The most distinctive residue of this site is a tryptophan close to the end of the target chain, a broad aromatic surface beside a lysine, a glutamine and a cysteine. The target is the N-terminal domain of a type I restriction enzyme R protein from Bacteroidota, and the binder is an 89-residue helical minibinder. The structures are models and the outcomes are calculated: nothing here about binding has been measured.

Target: MYVVLNFSEDNQFLELRVKNIKGKPYIFDACRMKWVAATPEEKVRQGFCAYLIDSLNYPAVCINNECIVEINGLKQRCDTLVYKQMTPIMLVEYKAPSVIIDKSVFEQVMRYNSQFHVPYIVVTNQSQTYCCKMDYDNMSYDFIKEIPMWSDL

Starting binder: MSEKEREREIREPLAPFLGLNPADGPPGSPEQIEYALRRVRELKRSSAEEYEAFIAMARELLQYFEDHPDDDEEQEALAAIIRAILEDE

A model of the two together, with the target as the first chain:
């Protein structure tokens, strides 16, 4: 069992399923329905996914981890893409906990992922989590304090 | 919106939603089909609303493929997966 801090302001702990396979740590991904290697970035992803599922009521299978999507005929890799009503609504980029997230990091993520046209972009390294609500009509965005509940999407 | 433009809007979210990855085997393999079925069954269990939205889009895409046959390996694989999903419905 691996314990991570909750991504909310209350610093609640989330418990993740872990096991060793041939001496290497693995973590269970409820979104992919399989065990994956527990790298530092993977632990951040699984902690954030558990927060979405357990605290914000996102259905696990609507969260797509390490997916490949086709945008305008070109295949793109995505760290996490959340779908609601078969429409991509949130993109999440993960950084290892040792990577500091500043304005330039966030703006780079927005530039590289603008083609997805998602309303929400999140960047997280576990201790820093930033959520941005995009407004493509006005070519603007706003940082928001909390990631939306599934029901509010 | 043109029929081709609509097909792209449907096709682009379906494969990643199903979690299909070319590295996991040949397109349309029994392993890909079984994985897709497990994900769709879990979607049905967890959210009837999301399941119904998925099924509606999958039917529309399959209809497009039947109206516009092509030797494209990816199109054939996706059609086979959708047929299996709809039979499981």
């Amino acid at each position: 069992m691996y314990v991570v801090l909750n991504f909310s302001e209350d610093n609640q702990f989330l418990e993740l399923r872990v096991k060793n396979i041939k001496g290497k740590p693995y973590i269970f991904d409820a979104c992919r329905m399989k065990w994956v290697a527990a790298t530092p970035e993977e632990k951040v992803r699984q902690g954030f996914c558990a927060y979405l599922i357990d605290s914000l009521n996102y259905p696990a299978v609507c969260i797509n981890n390490e997916c490949i999507v086709e945008i305008n005929g070109l295949k793109q890799r995505c760290d996490t893409l959340v779908y609601k009503q078969m429409t991509p609504i949130m993109l999440v980029e993960y950084k290892a906990p040792s990577v500091i997230i500043d304005k330039s990091v966030f703006e780079q993520v927005m530039r590289y992922n603008s083609q997805f046209h998602v309303p929400y972009i999140v960047v997280t390294n576990q201790s820093q989590t930033y959520c941005c609500k995009m407004d493509y009509d006005n070519m603007s965005y706003d940082f928001i304090k909390e990631i939306p509940m599934w029901s509010d999407l | 919106m043109s029929e081709k433009e609509r097909e792209r809007e449907i096709r682009e979210p379906l494969a990643p939603f199903l979690g299909l990855n070319p590295a996991d085997g040949p397109p349309g393999s029994p392993e890909q089909i079984e994985y897709a079925l497990r994900r769709v069954r879990e979607l049905k269990r967890s959210s009837a609303e999301e399941y119904e939205a998925f099924i509606a889009m999958a039917r529309e895409l399959l209809q497009y493929f039947e109206d516009h046959p092509d030797d494209d390996e990816e199109q054939e694989a996706l059609a086979a997966i959708i047929r299996a999903i709809l039979e499981d419905e």

The tryptophan is Trp150. Around it, the target offers a mixed surface. Val61, Cys62, Met33 and Met86 are hydrophobic or nearly so, Tyr83 adds an aromatic ring, Glu70 is negatively charged, Lys84 is positively charged, and Gln85 and Asn64 are polar. The binder covers this surface with three of its helices. Helix 1 lies over Glu70, Tyr83 and Met86, helix 2 over Met33 and Val61, and helix 3 over Cys62, Gln85, Met86 and Trp150. In the starting model, binder Glu50 is the residue that reaches Trp150, and binder Arg39 hydrogen-bonds to the target backbone at Cys31 and Val61 and to Asn64.

Each step below is compared with the parent, meaning the best design up to that point.

## Step 1: F54M

The mutation is F54M, in helix 3 of the binder. The mutant is predicted to bind more tightly than the starting design, and it becomes the parent. Binder Phe54 sits against target Met86, and Met54 rests on the same residue. The contact is kept while its character changes from a rigid ring to a flexible chain. A plausible inference is that a flexible methionine settles more easily against another methionine.

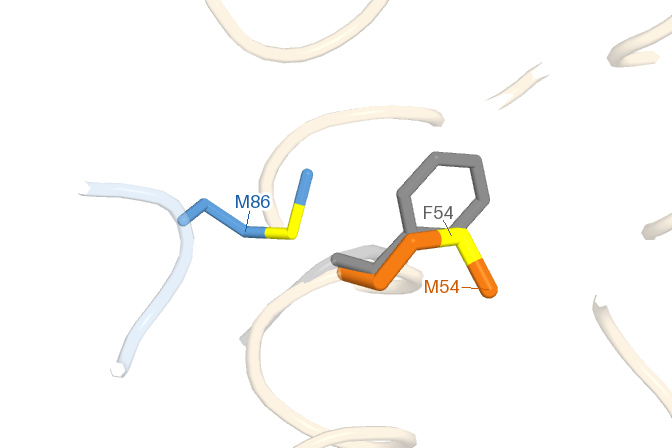
F54M in close-up, with the old side chain in gray, the new one in orange and target Met86 in blue. The close-ups each come from a single predicted structure, whose polar contacts are dashed; the text goes by what most predictions agree on, which may be fewer bonds.

## Step 2: E12F/P16F

Two mutations in helix 1 put phenylalanine at positions 12 and 16. The pair underperforms the parent in silico, so neither is carried forward. In the parent, binder Glu12 lies against target Glu70 and its side chain hydrogen-bonds to the backbone of Asn72, while Pro16 touches Val69. Phe12 stays beside Glu70 but has no hydrogen bond, and Phe16 covers both Ile68 and Val69. The extra hydrophobic contact does not pay off in the prediction. Phenylalanine cannot replace the lost polar bond, which may be part of the cost, though the two mutations are not separated.

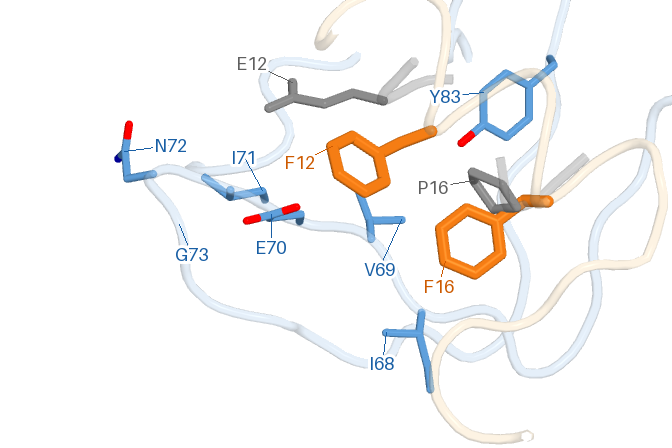
E12F and P16F in close-up, with target residues Ile68, Val69, Glu70, Ile71, Asn72, Gly73 and Tyr83.

## Step 3: G19H

This mutation, G19H, falls in the loop after helix 1. The mutant is predicted to bind much more weakly, and the parent stays. Gly19 has no lasting contact with the target. His19 only grazes target Asn65, Glu66 and Cys67, yet the whole binder sits differently. Binder Glu12 leaves Glu70, Phe17 leaves Met86, and Pro13 trades Tyr83 for Met86, while Pro16 picks up Asn64 and Tyr83. Histidine is far bulkier than glycine, so crowding at the loop is a reasonable inference for the shift.

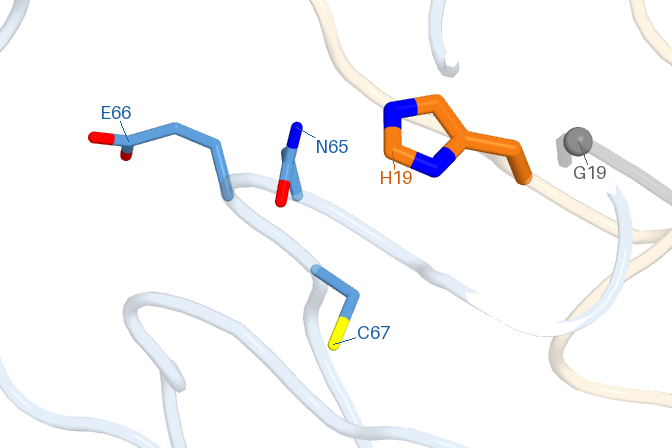
G19H in close-up, with target residues Asn65, Glu66 and Cys67.

## Step 4: E12F/R39M/E50D

Three mutations are made together, one in each of the first three helices. The triple mutant falls far below the parent in predicted binding and is dropped. The model gives no trustworthy placement for it, so its new contacts cannot be read. What is at stake is clear from the parent: Glu12 bonds to the backbone of target Asn72, Arg39 bonds to the backbone of Cys31 and Val61 and to Asn64, and Glu50 touches Cys62, Lys84, Gln85 and Trp150. Met39 cannot make arginine's hydrogen bonds, which may contribute, but the blame cannot be divided among the three.

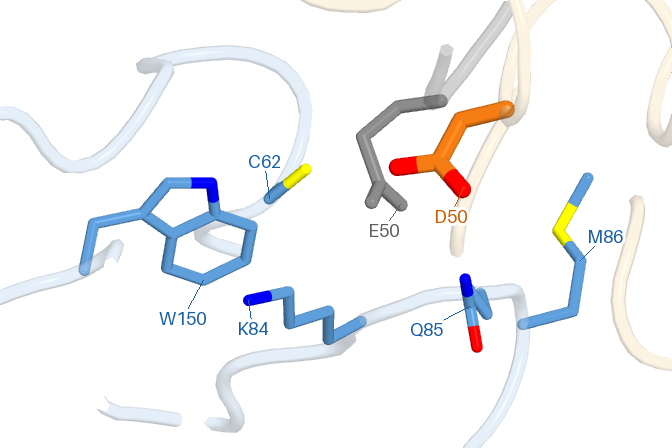
E50D in close-up, with target residues Cys62, Lys84, Gln85, Met86 and Trp150.

## Step 5: S47D/E76A

One mutation, S47D, is in the loop before helix 3, and the other, E76A, is in helix 4. Together they are predicted to weaken binding severely, and the parent is kept. Ser47 lightly brushes target Pro59, whereas Asp47 gains a hydrogen bond to Trp150. Position 76 has no lasting contact before or after. The binder also moves: Arg8 forms a salt bridge with target Glu70, but Glu12 leaves Glu70 and Arg39 loses its bonds to the Val61 backbone and to Asn64. The lost Arg39 bonds fit the poor result, and the new bond to Trp150 evidently does not make up for them.

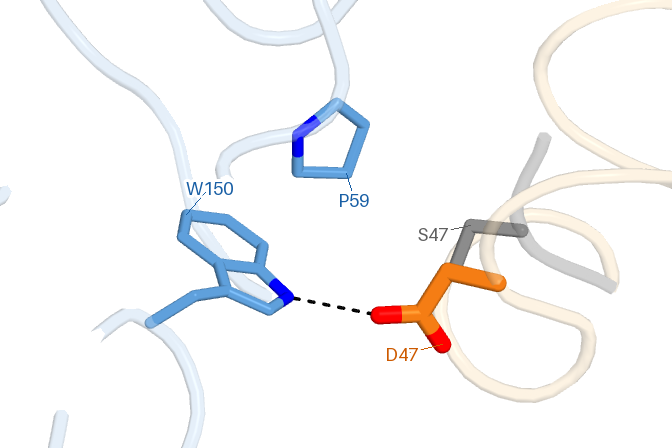
S47D in close-up, with target residues Pro59 and Trp150.

## Step 6: E12M/R38H/E49G

The three mutations fall in helices 1, 2 and 3. This variant underperforms the parent in silico and is not kept. Glu12 loses its contact with target Glu70 and its bond to the Asn72 backbone. Met12 instead lies against Val69, Ile71 and Pro88, and its own backbone hydrogen-bonds to Tyr83. His38 still covers Met33, as Arg38 does, and Gly49 gives up a faint contact with Gln85. Met12 has more hydrophobic neighbors than Glu12, so the contacts alone do not explain the drop, and the three changes are not separated.

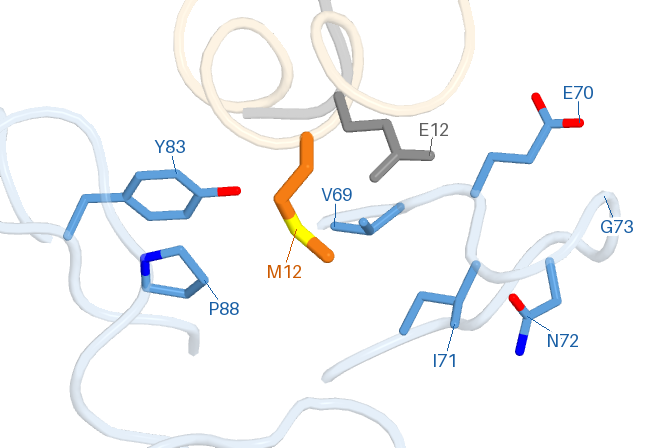
E12M in close-up, with target residues Val69, Glu70, Ile71, Asn72, Gly73, Tyr83 and Pro88.

## Step 7: E50P

The single mutation E50P changes the helix 3 residue that reaches Trp150. It is predicted to bind more weakly, and the parent stands. Glu50 contacts target Cys62, Lys84, Gln85 and Trp150, with side-chain hydrogen bonds to both the backbone and the side chain of Gln85. Pro50 keeps only a contact with Gln85. The binder shifts too, with Leu43 leaving Val61 and Ala53 leaving Gln85, despite new hydrogen bonds from Pro16 and Asn21. Proline's side chain cannot hydrogen-bond, a likely part of the loss.

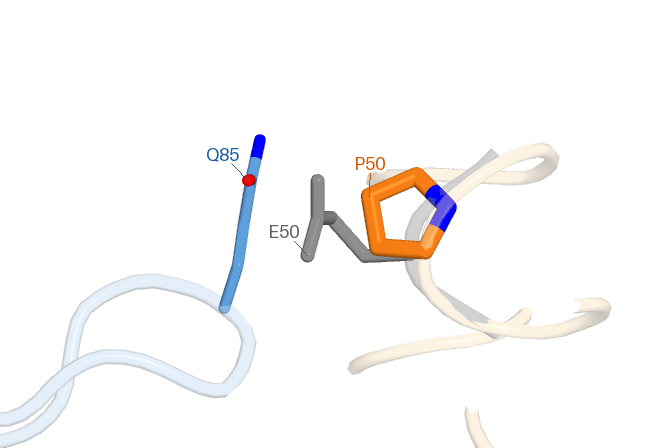
E50P in close-up, with the old binder laid onto the new pose and target Gln85 shown.

## Step 8: R38M

The mutation R38M is in helix 2. The mutant is predicted to bind about as well as the parent, and it is not carried forward. Arg38 lies along target Met33, and Met38 does the same. Both side chains are long enough to cover that methionine, so the positive charge appears to matter little here.

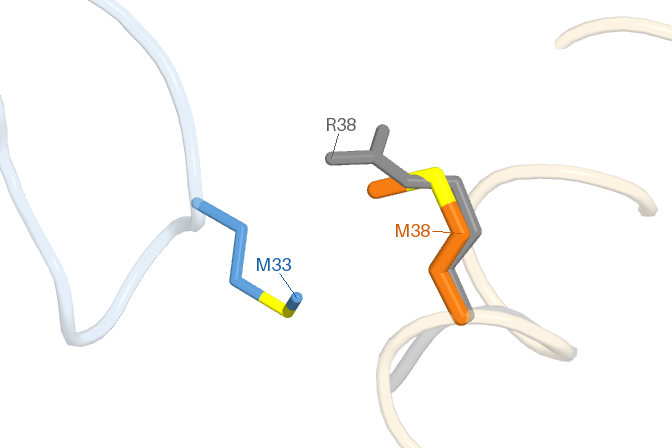
R38M in close-up, with target Met33.

## Step 9: A53E

Here A53E places a glutamate in the middle of helix 3. The mutant is predicted to bind far more weakly, and the parent remains. Ala53 rests against target Gln85, and so does Glu53, while binder Arg39 even adds a contact with Val61. The listed contacts therefore do not account for so large a fall. Glutamate is larger than alanine and charged, so crowding at a close-fitting spot is one possible inference.

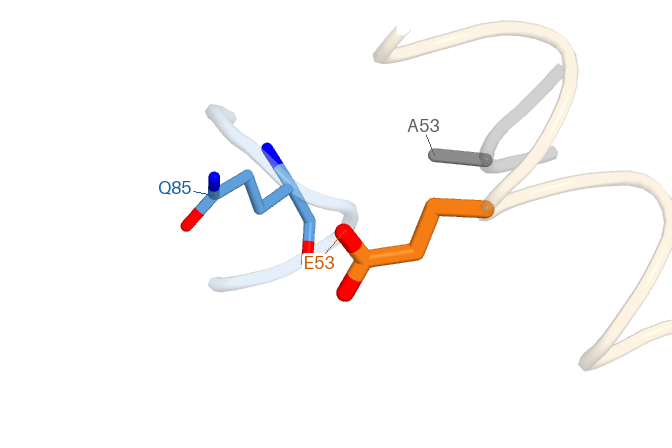
A53E in close-up, with target Gln85.

## Step 10: R8M/S47R/A53G

The mutations sit at the start of the binder, in the loop before helix 3 and within helix 3. The combination does far worse than the parent in the prediction and is discarded. The parent's Arg8 and Ser47 make only faint contacts, with target Asn72 and Pro59 respectively, while Ala53 rests on Gln85. The variant's placement is too uncertain to interpret. Glycine loosens helices, which could matter at position 53, but nothing here isolates it.

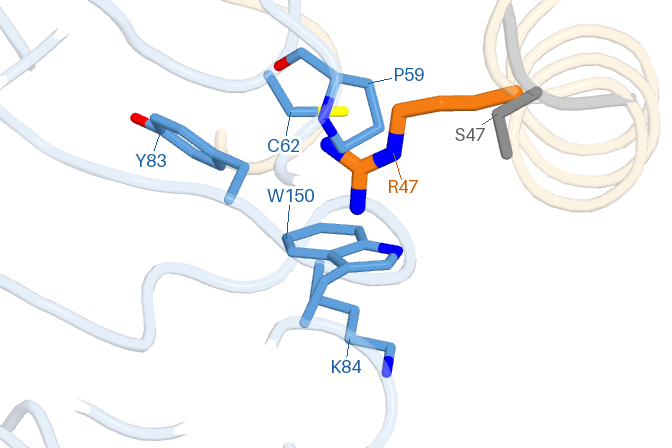
S47R in close-up, laid onto the earlier design's pose, with target residues Pro59, Cys62, Tyr83, Lys84 and Trp150.

## Step 11: L14V/E50L

L14V trims a side chain in helix 1, and E50L replaces an acid in helix 3. The double mutant is predicted to bind much more weakly, so the parent is retained. Leu14 only skims target Met86, while Glu50 carries the contacts and hydrogen bonds described in step 7. The model is again too unsure to show what Val14 and Leu50 do. Leucine has no polar group to bond with Gln85, which may help explain the drop, although L14V is also present.

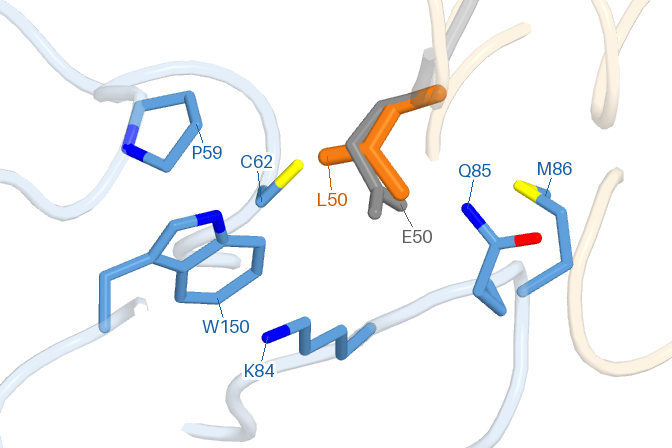
E50L in close-up, laid onto the earlier design's pose, with target residues Pro59, Cys62, Lys84, Gln85, Met86 and Trp150.

## Step 12: P13V

The mutation is P13V, in helix 1. Predicted binding is essentially level with the parent, which is kept. Pro13 touches target Tyr83, and Val13 touches both Tyr83 and Met86. Both are compact and hydrophobic, which may be why the exchange is nearly neutral.

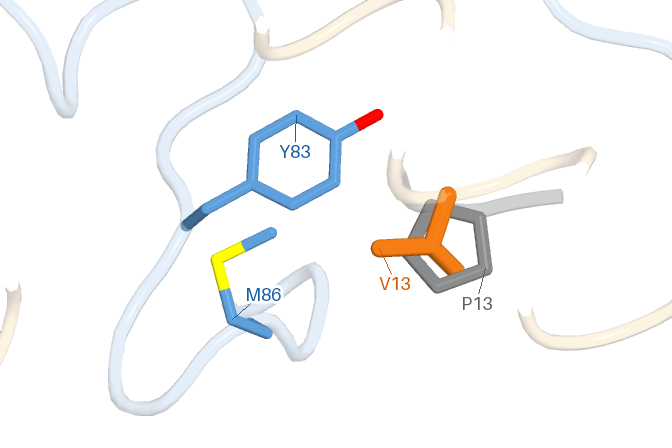
P13V in close-up, with target residues Tyr83 and Met86.

## Step 13: F17M/E42N

F17M is in helix 1 and E42N in helix 2. The pair outperforms the parent in silico and becomes the new parent. Phe17 lies against target Val61 and Met86, while Met17 contacts Cys62, Tyr83 and Met86. Glu42 sits on Met33 and Val61, and Asn42 touches them only lightly. Nearby, binder Pro13 and Leu14 now contact Met86, and Tyr35 reaches Met33. Asparagine removes a negative charge from a hydrophobic patch, a plausible benefit, but the two mutations are never tested apart.

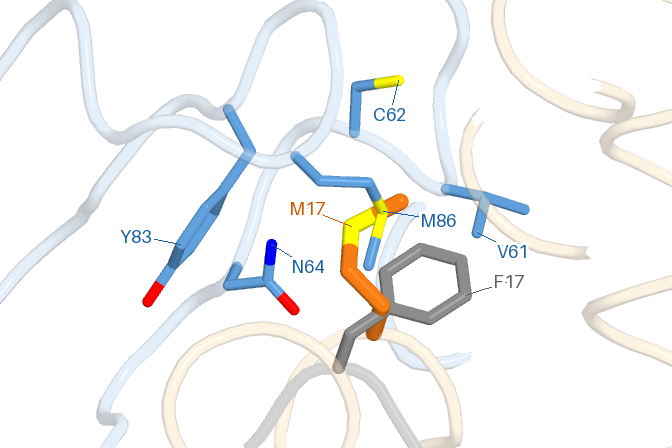
F17M in close-up, with target residues Val61, Cys62, Asn64, Tyr83 and Met86.

## Step 14: E12M/Y35W/E50R

Each of the first three helices receives one mutation. The triple mutant is predicted to bind far more weakly, and the parent does not change. In the parent, Glu12 sits near the like-charged target Glu70, Tyr35 hydrogen-bonds to the backbone of Arg32 and covers Arg32 and Met33, and Glu50 spans Cys62, Lys84, Gln85 and Trp150. The variant has no reliable placement. Arg50 would bring a positive charge toward Lys84, a likely penalty, though the other two mutations may share it.

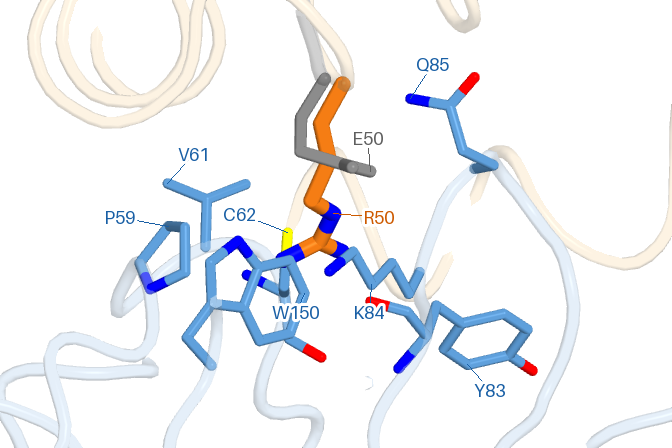
E50R in close-up, laid onto the earlier design's pose, with target residues Pro59, Val61, Cys62, Tyr83, Lys84, Gln85 and Trp150.

## Step 15: E50D

E50D is now made alone, keeping the acid but shortening it. It underperforms the parent in silico and is set aside. Asp50 still touches target Cys62 and Gln85 and keeps its side-chain bond to the Gln85 backbone. It loses Lys84, Trp150 and the bond to the Gln85 side chain, and neighboring Glu49 loses a backbone hydrogen bond to Gln85. The shorter side chain probably reaches less of the surface.

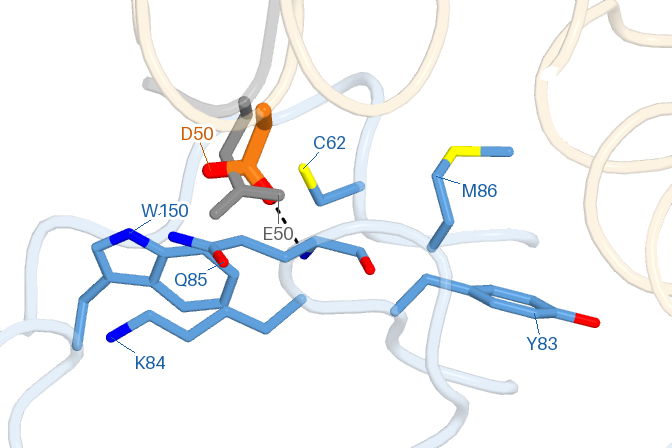
E50D in close-up, with target residues Cys62, Tyr83, Lys84, Gln85, Met86 and Trp150.

## Step 16: R38T/S46D/E50D

E50D returns, joined by R38T and S46D in helix 2. The triple mutant is predicted to bind more tightly than the parent and replaces it. Thr38 still covers target Met33, and Asp46 brushes Pro59 just as Ser46 does. Asp50 keeps Cys62 and the bond to the Gln85 backbone, again without Lys84 or Trp150, while Pro16 gains Tyr83. Since E50D alone weakens the same parent, R38T and S46D together must turn the prediction around. The contacts do not show how, or which of the two matters more.

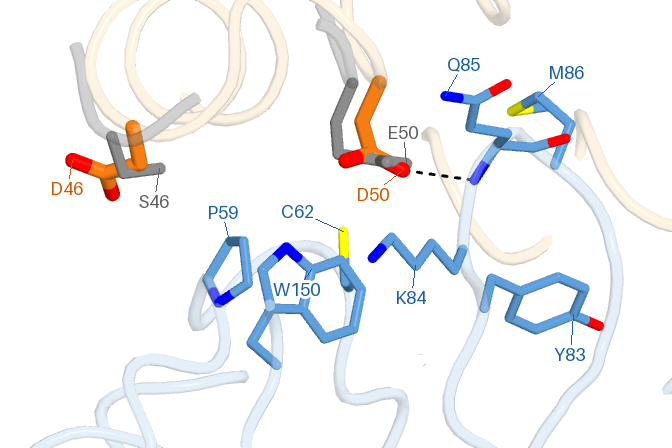
E50D and S46D in close-up, with target residues Pro59, Cys62, Tyr83, Lys84, Gln85, Met86 and Trp150.

## Step 17: R8I/R11Q

Both mutations remove an arginine from helix 1. The double mutant is predicted to bind more weakly, and the parent is unchanged. Arg8 only grazes target Gly73, and Ile8 has no lasting contact. Arg11 forms a salt bridge with Glu70, whereas Gln11 touches nothing steadily. Farther off, Pro16 swaps Val69 for Asn64, and Arg39 loses its bond to Asn64. Neutral glutamine cannot form the salt bridge, which fits the decline, though R8I is not ruled out.

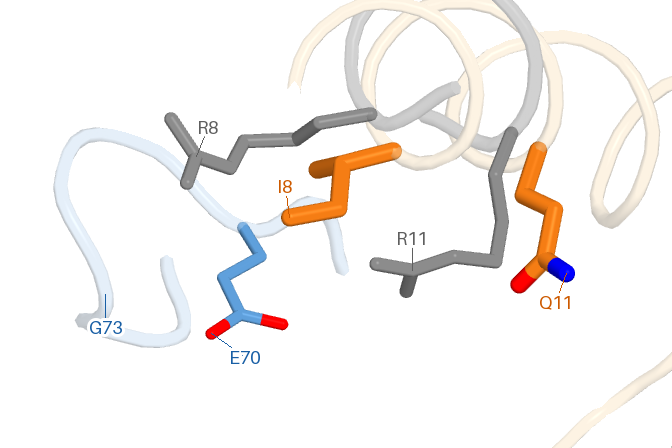
R8I and R11Q in close-up, with target residues Glu70 and Gly73.

## The best design

The best design overall is the one from step 16. It carries F17M, R38T, E42N, S46D, E50D and F54M, and is predicted to bind far more tightly than the starting design.

Final binder: MSEKEREREIREPLAPMLGLNPADGPPGSPEQIEYALTRVRNLKRDSAEDYEAMIAMARELLQYFEDHPDDDEEQEALAAIIRAILEDE

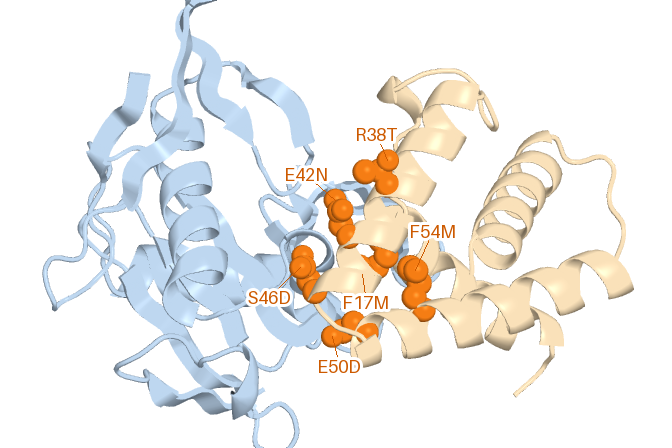
The whole final complex, with the target in pale blue, the binder in pale orange and the side chains that differ from the start as orange spheres.

## What this target wants from a binder

The predictions favor flexible hydrophobic side chains over target Met86. Methionine at binder position 54 is supported on its own, while methionine at 17 is supported only alongside E42N. Position 13 accepts proline or valine, both small and hydrophobic.

At position 50, the predictions favor an acid that can hydrogen-bond to Gln85. Proline alone weakens predicted binding, and leucine and arginine appear only in failing combinations. Glutamate beats aspartate when nothing else changes, yet aspartate belongs to the best design when R38T and S46D accompany it. Contact with Trp150 is therefore not essential, and a new hydrogen bond to it does not rescue S47D/E76A.

Arg39 is worth keeping for its bonds to the backbone of Cys31 and Val61 and to Asn64, and Arg11 for its salt bridge with Glu70, though neither is tested alone. Glu12 also looks worth keeping: phenylalanine and methionine there appear only in weaker designs, always with other mutations. Position 38, over Met33, is more forgiving, since methionine is neutral and threonine fits the best combination.

The clearest things to avoid are a histidine at loop position 19 and a glutamate at position 53, each predicted to be costly by itself. Glycine at 19 and alanine at 53 are the safer choices. Across the site, a new contact is a poor guide on its own, because several variants gain one and are still predicted to bind more weakly.